Refining a helical minibinder against a Pseudomonas DUF2591 protein

The starting design is an 85-residue, three-helix minibinder set against a DUF2591 domain-containing protein from Pseudomonas.

Target sequence: MIDLTFISGNITHDDLSSLKGISPSDQIDFLKEDMLQVEYCARLLLDVGWYPSFNINGAFQIRVIKNHHWEEPIFYSKAKTIDSLIEEIVEAQKIISKEA

Starting binder: SEEEREEEKKRMVEEAIRKAEEIIRLFEELGDYSIAYRGIRYMLRRYRRALREGGLEAYSKLLRSYGDAMEYLDRVREELLRRLQ

In silico complex, binder last:
């Protein structure tokens, strides 16, 4: 289980917390698009998923979207481990804090 | 125009669907129902859903990782064609 209690927004979709704290390559069956979506004030959304779905050579993609402008995220990063994913989500929430 | 942008994205979704459908047929001809097959079927379901929903936002959200996805589909297609020869 991955602890998401540090998430400050309203979680609207979560297929991320059920992952084990092990290498993504050892649980590839569960790695897909749209794994975490969180809504915040000021029309801000955190979006996390693994791309391409079920692909061992993929990566988590972490985005902050403002005003539904999916083509122009105000934050975008990639992560290939659970630890780095958590680090990037923390950074994304810092960006969200400044925008709000 | 926004209408032109939406139509362009719709065409991208439709092309991805056609490519995924071809790849699914290749997997099935080989009898290969691996995790890779499941991944392509998952992708196909999501693209078809976006097409039914429609609109610039639905397409834009779906296409946020389009480049990575299309590169992957191209590699899978090439590998499957080699296996059939």

Binder helix 1 reaches target E71. Helix 2 meets the target's acidic D29, E33 and D34 and the loop carrying S53 and F54, while helix 3 lies across target Y51, Q61, R63, H68 and W70. All structures and changes in binding here are computed by a model that judges predicted interfaces, not measured. Each round makes one binder mutation in the template, meaning the best design so far.

1. Q: Binder Y42 rests against target K32, S53 and F54. What does Y42->R do? A: Predicted binding is far weaker, and the binder cannot be placed reliably. The aromatic ring probably provides packing that a flexible, charged arginine cannot.

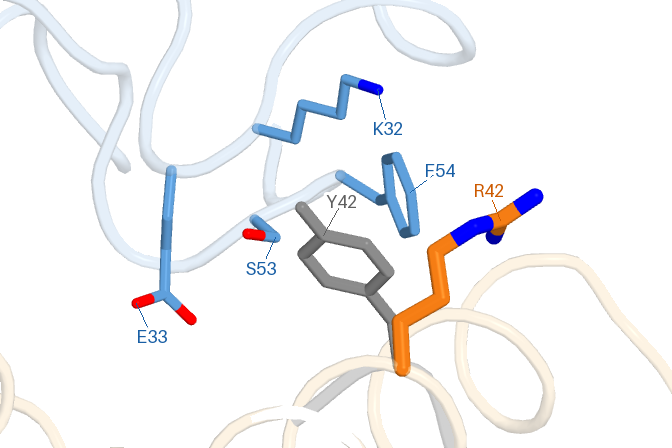
Y42->R overlaid on the template's pose near target K32, E33, S53 and F54, with the old side chain gray, the new one orange and target residues blue. Throughout, dashed lines are the polar contacts of just the one model drawn; the text follows the consensus of the predictions, so the two can differ.

2. Q: On helix 3, S65 touches target Y51 and hydrogen-bonds to target Q61. How does S65->F fare? A: It scores above the template and is carried forward. F65 lies against target E33, Y51 and Q61, and binder R64 gains a hydrogen bond to the target's E33 backbone. Broader packing appears to outweigh the lost serine bond.

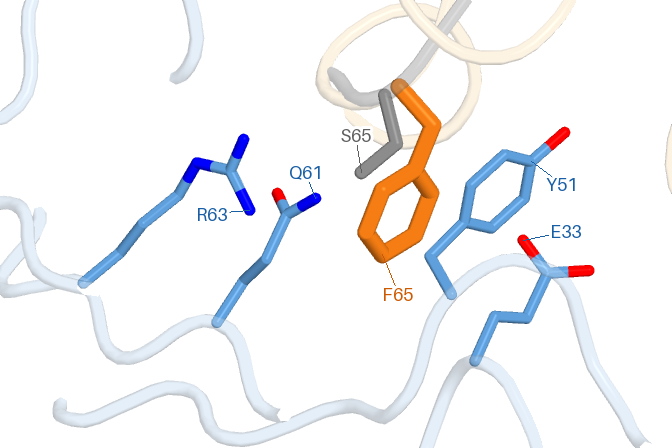
S65->F with target E33, Y51, Q61 and R63.

3. Q: R46, on helix 2, forms salt bridges with target E33 and D34. What follows from R46->Y? A: The variant scores far below the template. No dependable pose emerges, probably because neutral tyrosine cannot balance the two acids.

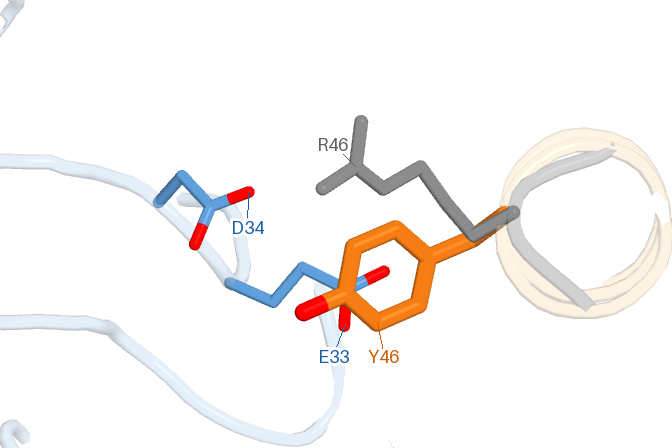
R46->Y overlaid beside target E33 and D34.

4. Q: I35, on helix 2, sits against target D29 and F54. What happens with I35->N? A: Predicted binding is weaker. The binder settles differently, with N35 against target W70. A polar amide is likely a poorer partner than isoleucine for the target's F54 ring.

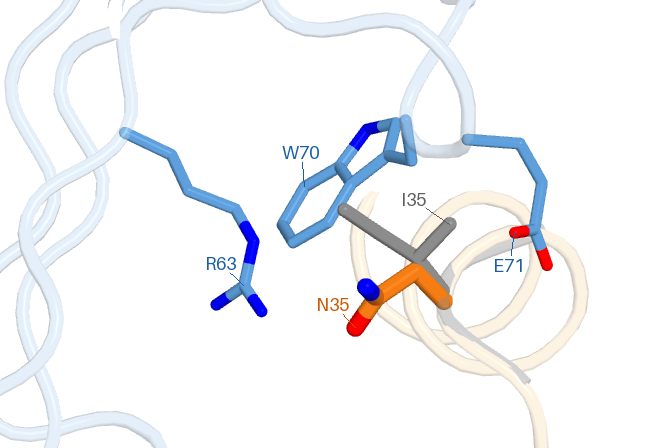
I35->N, binders superposed, with target R63, W70 and E71.

5. Q: Binder Y42 now contacts target K32, E33, S53 and F54. How does Y42->A compare? A: It falls far below the template, and its placement is uncertain. Since both a long and a short replacement do badly, the ring itself seems to matter.

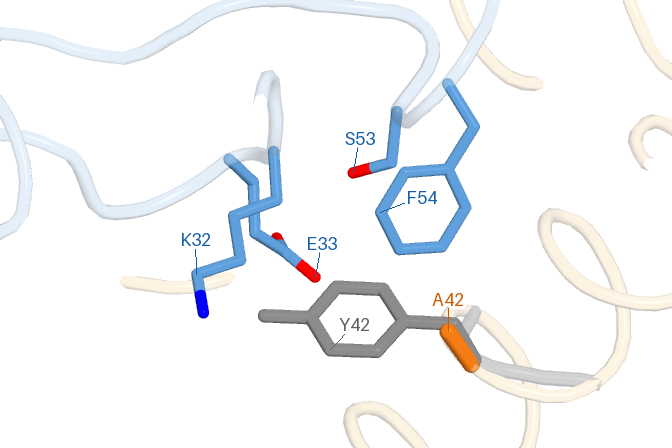
Y42->A overlaid near target K32, E33, S53 and F54.

6. Q: K61, on helix 3, lies along target W70. What is the effect of K61->Q? A: Modelled binding is much weaker. The pose changes and the glutamine finds no lasting partner. Lysine's long chain and positive charge may both suit the tryptophan ring.

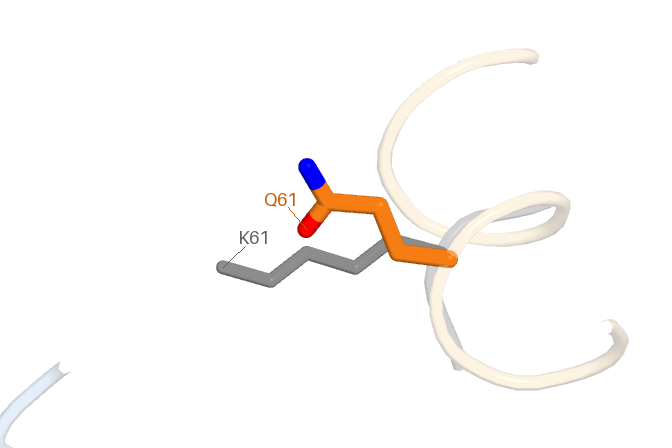
K61->Q with the binders superposed.

7. Q: R46->M puts methionine where arginine pairs with target E33 and D34. How does it score? A: Far below the template. The binder moves, leaving M46 just grazing target E39. Length without charge is apparently not enough here.

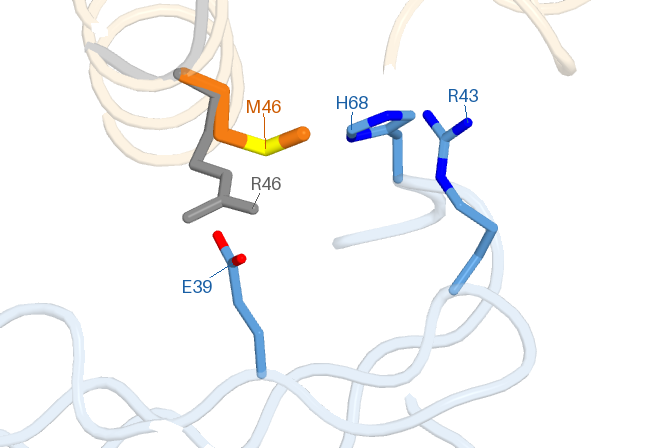
R46->M, binders superposed, with target E39, R43 and H68.

8. Q: R5, on helix 1, makes a salt bridge with target E71. What does R5->K change? A: Predicted binding weakens. K5 holds no consistent contact, the bridge from binder R38 to target D29 disappears, and binder Y42 leaves target E33. Arginine's longer reach may help steady the wider interface.

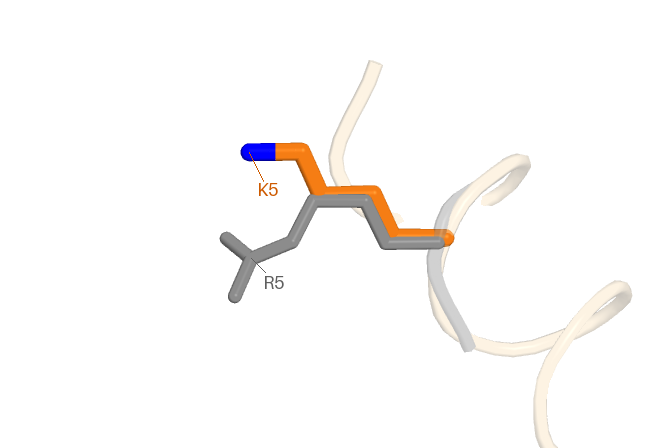
R5->K with the binders superposed.

9. Q: Binder F65 nestles among target E33, Y51 and Q61. What comes of F65->E? A: The design scores far below the template. In an altered pose, E65 only skims target R43 and H68. The likely causes are lost aromatic packing and repulsion from target E33.

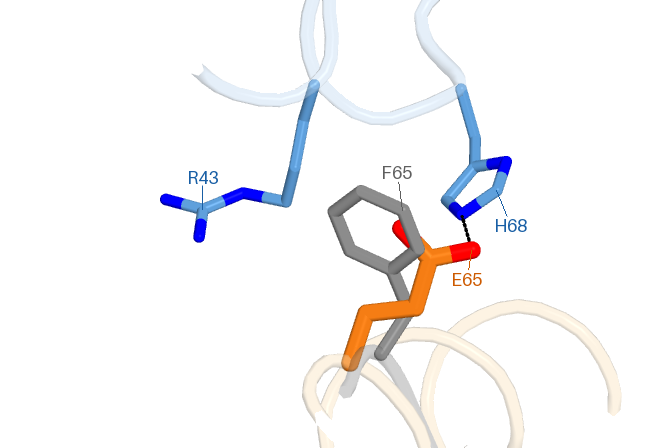
F65->E, binders superposed, with target R43 and H68.

10. Q: E57, on helix 3, touches and hydrogen-bonds to target H68. How does E57->W do? A: Computed binding is weaker. W57 still touches the histidine but loses the bond. Binder S60 gains contact with target W70, while binder Y42 loses target E33. Added bulk seems not to replace the polar interaction.

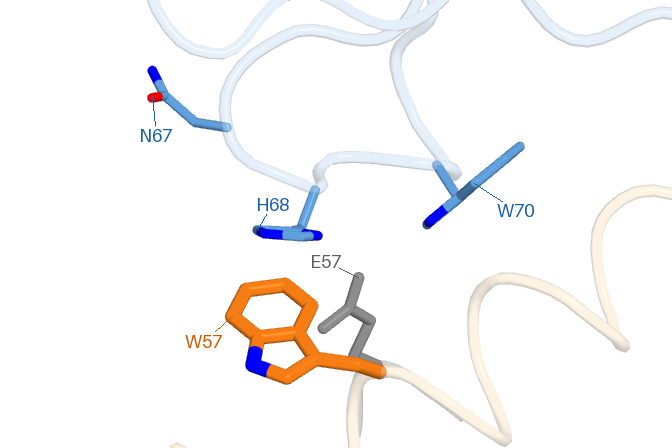
E57->W with target N67, H68 and W70.

11. Q: G39, on helix 2, only brushes target S53 and F54. What does G39->T bring? A: Predicted binding is stronger, and this design becomes the template, retaining F65. T39 hydrogen-bonds to the target's S53 backbone. Binder R38 adds a bond to the target's D29 backbone and contact with target F54. Threonine plausibly fills a small gap and helps seat its neighbor.

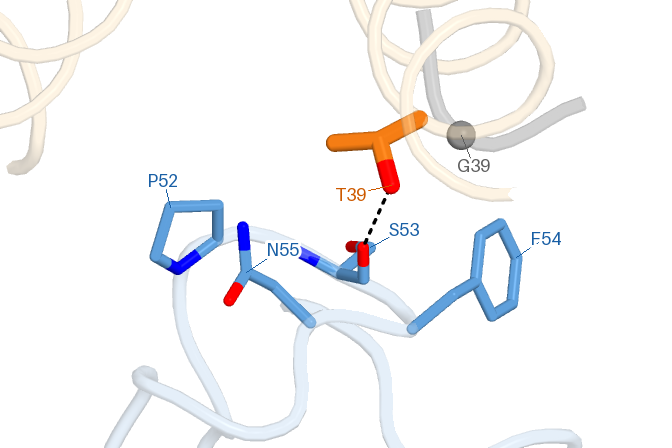
G39->T with target P52, S53, F54 and N55.

12. Q: Binder R38 holds target D29 by a salt bridge and a backbone hydrogen bond, and leans on target F54. Where does R38->K land? A: Far below the template, with no trustworthy pose. The charge is unchanged, which suggests that arginine's flat, multiply bonding head is what counts.

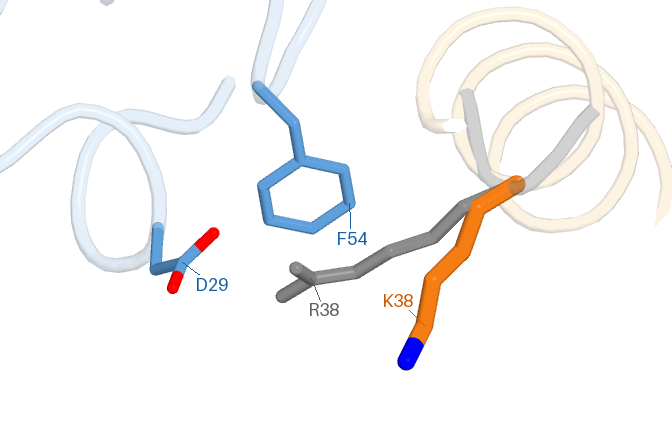
R38->K overlaid near target D29 and F54.

13. Q: D68, on helix 3, touches target Y51 and hydrogen-bonds to target Q61. What results from D68->E? A: Predicted binding is far weaker. E68 keeps target Y51 and bridges to target K78, but loses the glutamine bond. Binder R38 and Y72 lose hydrogen bonds to target D29 and N55, respectively, and binder A69 leaves target Y51. The extra carbon probably nudges the interface out of fit, at a cost that the salt bridge cannot repay.

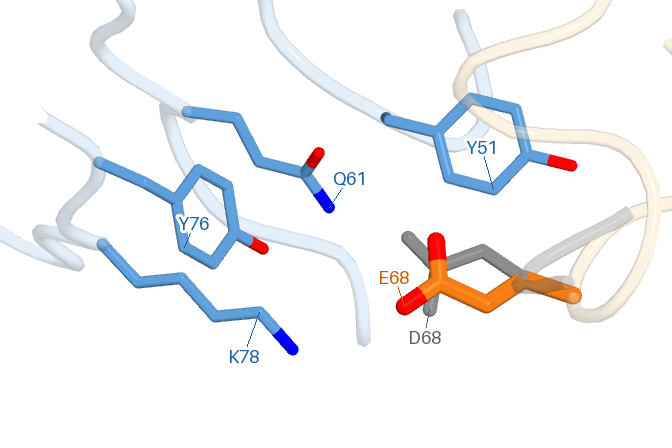
D68->E with target Y51, Q61, Y76 and K78.

14. Q: R46->E reverses the charge of the residue paired with target E33 and D34. What is the result? A: It scores far below the template and cannot be positioned with confidence. Repulsion likely compounds the loss of positive charge common to all three substitutions here.

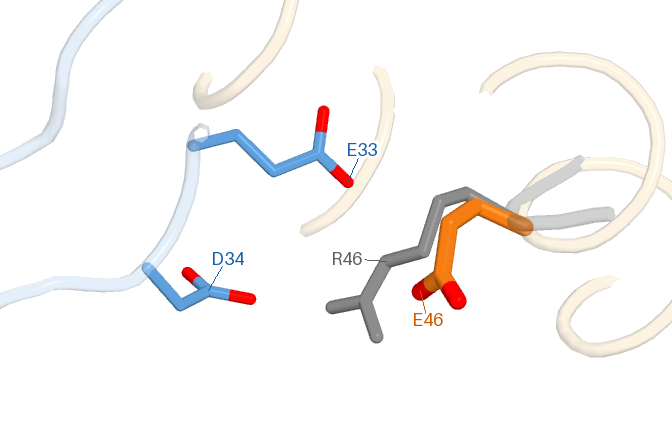
R46->E overlaid beside target E33 and D34.

15. Q: R64, on helix 3, bridges to target D34 and D47, bonds to the target's E33 backbone, and lies against target W70 and the like-charged R63. How does R64->Q perform? A: Expected binding is much weaker. The binder relocates, and Q64 hardly reaches target R43. A shorter, neutral side chain presumably cannot sustain that network.

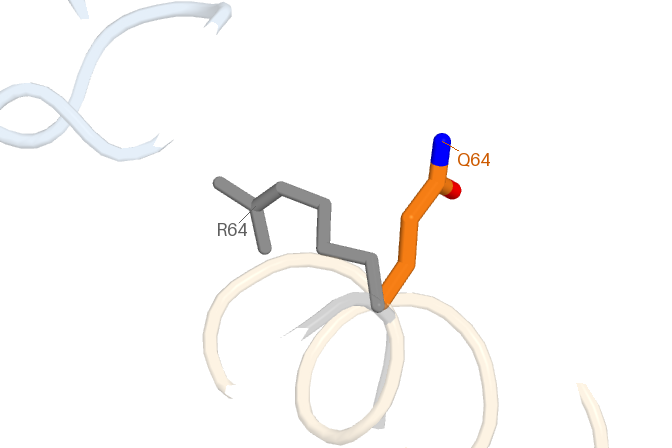
R64->Q with the binders superposed.

16. Q: L63, on helix 3, has only a glancing contact with target E71. What does L63->I do? A: It scores below the template. I63 stays just as marginal, while binder K9 gains packing against target E71 and binder R46 loses packing against target E33. Branching near the backbone may shift the helices, though the residue's own contacts do not explain the result.

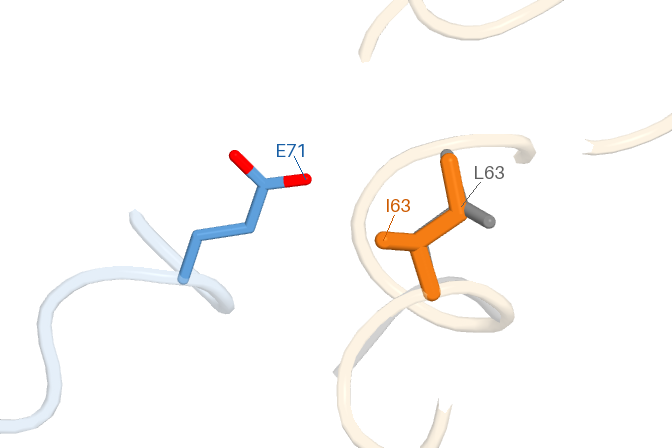
L63->I with target E71.

17. Q: K9, on helix 1, forms a salt bridge with target E71. What follows K9->D? A: Predicted binding becomes far weaker. The binder adopts another pose, with D9 lacking a stable partner. An attraction has probably become a repulsion.

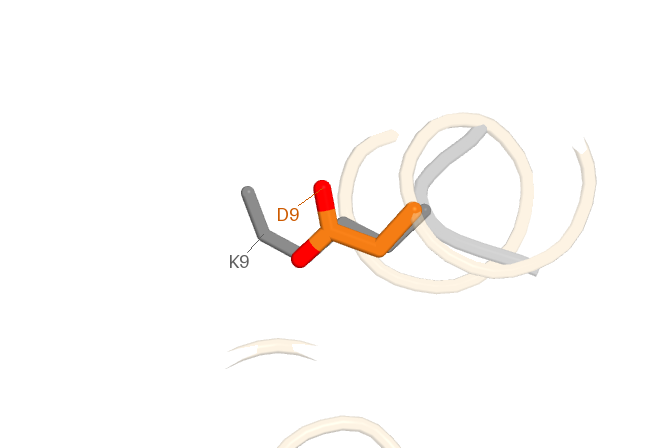
K9->D with the binders superposed.

18. Q: L63->Y places a ring where leucine grazes target E71. How does it compare? A: The variant scores far below the template, and no convincing pose is found. Target contacts offer little explanation. Both mutations here may disturb the binder's internal packing.

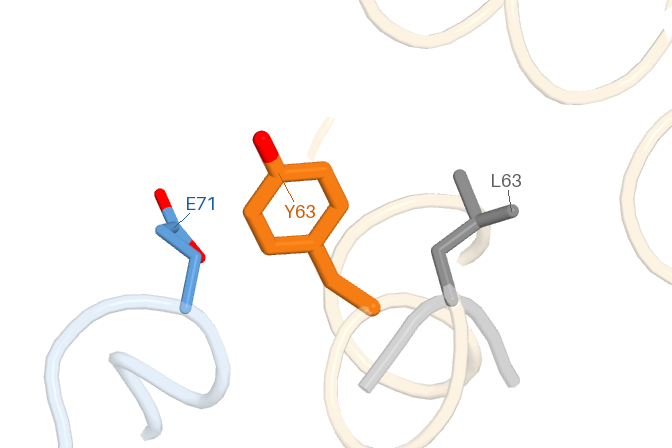
L63->Y overlaid near target E71.

19. Q: R38->I replaces the arginine that engages target D29 and F54. What happens? A: Modelled binding is far weaker, and the pose is unresolved. Isoleucine cannot make the polar bonds. Together with the lysine result, this suggests that neither hydrophobic contact nor charge suffices alone.

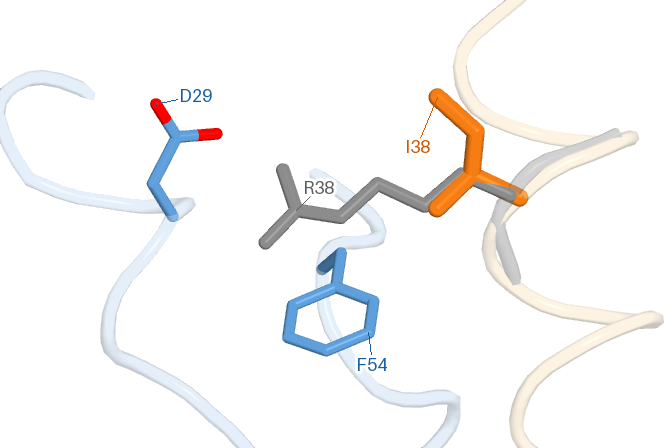
R38->I overlaid near target D29 and F54.

The best design carries S65->F and G39->T. It scores far above the start, and its interface is predicted with confidence.

Final binder: SEEEREEEKKRMVEEAIRKAEEIIRLFEELGDYSIAYRTIRYMLRRYRRALREGGLEAYSKLLRFYGDAMEYLDRVREELLRRLQ

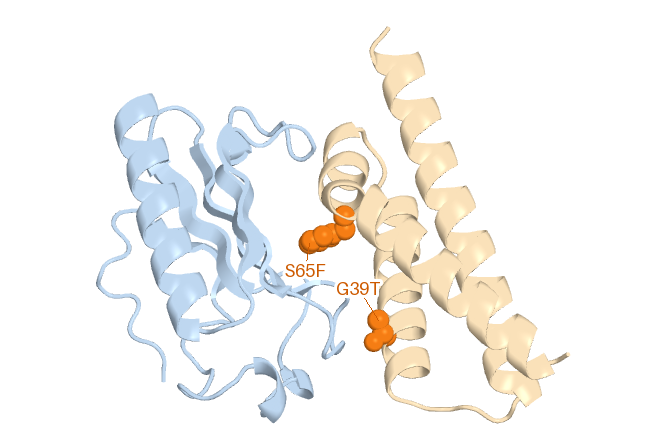
The final complex, with the target pale blue, the binder pale orange, and binder T39 and F65 as orange spheres.

The predictions favor positive side chains facing this target's acids: binder R38 at target D29, R46 at target E33 and D34, R64 at target D34 and D47, and K9 at target E71. Arginine is preferred to lysine at binder positions 38 and 5, although R5 is not among the final contacts.

They also favor binder rings at 42, beside target S53 and F54, and at 65, beside target Y51, along with hydrophobic I35 against target F54 and K61 along target W70. Well-sized polar groups complete the fit: binder T39 to the target's S53 backbone, E57 to target H68 and W70, and D68 to target Q61.

The changes to avoid, by these predictions, are neutralizing or reversing the binder's positive charges, removing its interface rings, making position 35 polar, enlarging E57 or D68, and reshaping L63, even though it scarcely meets the target.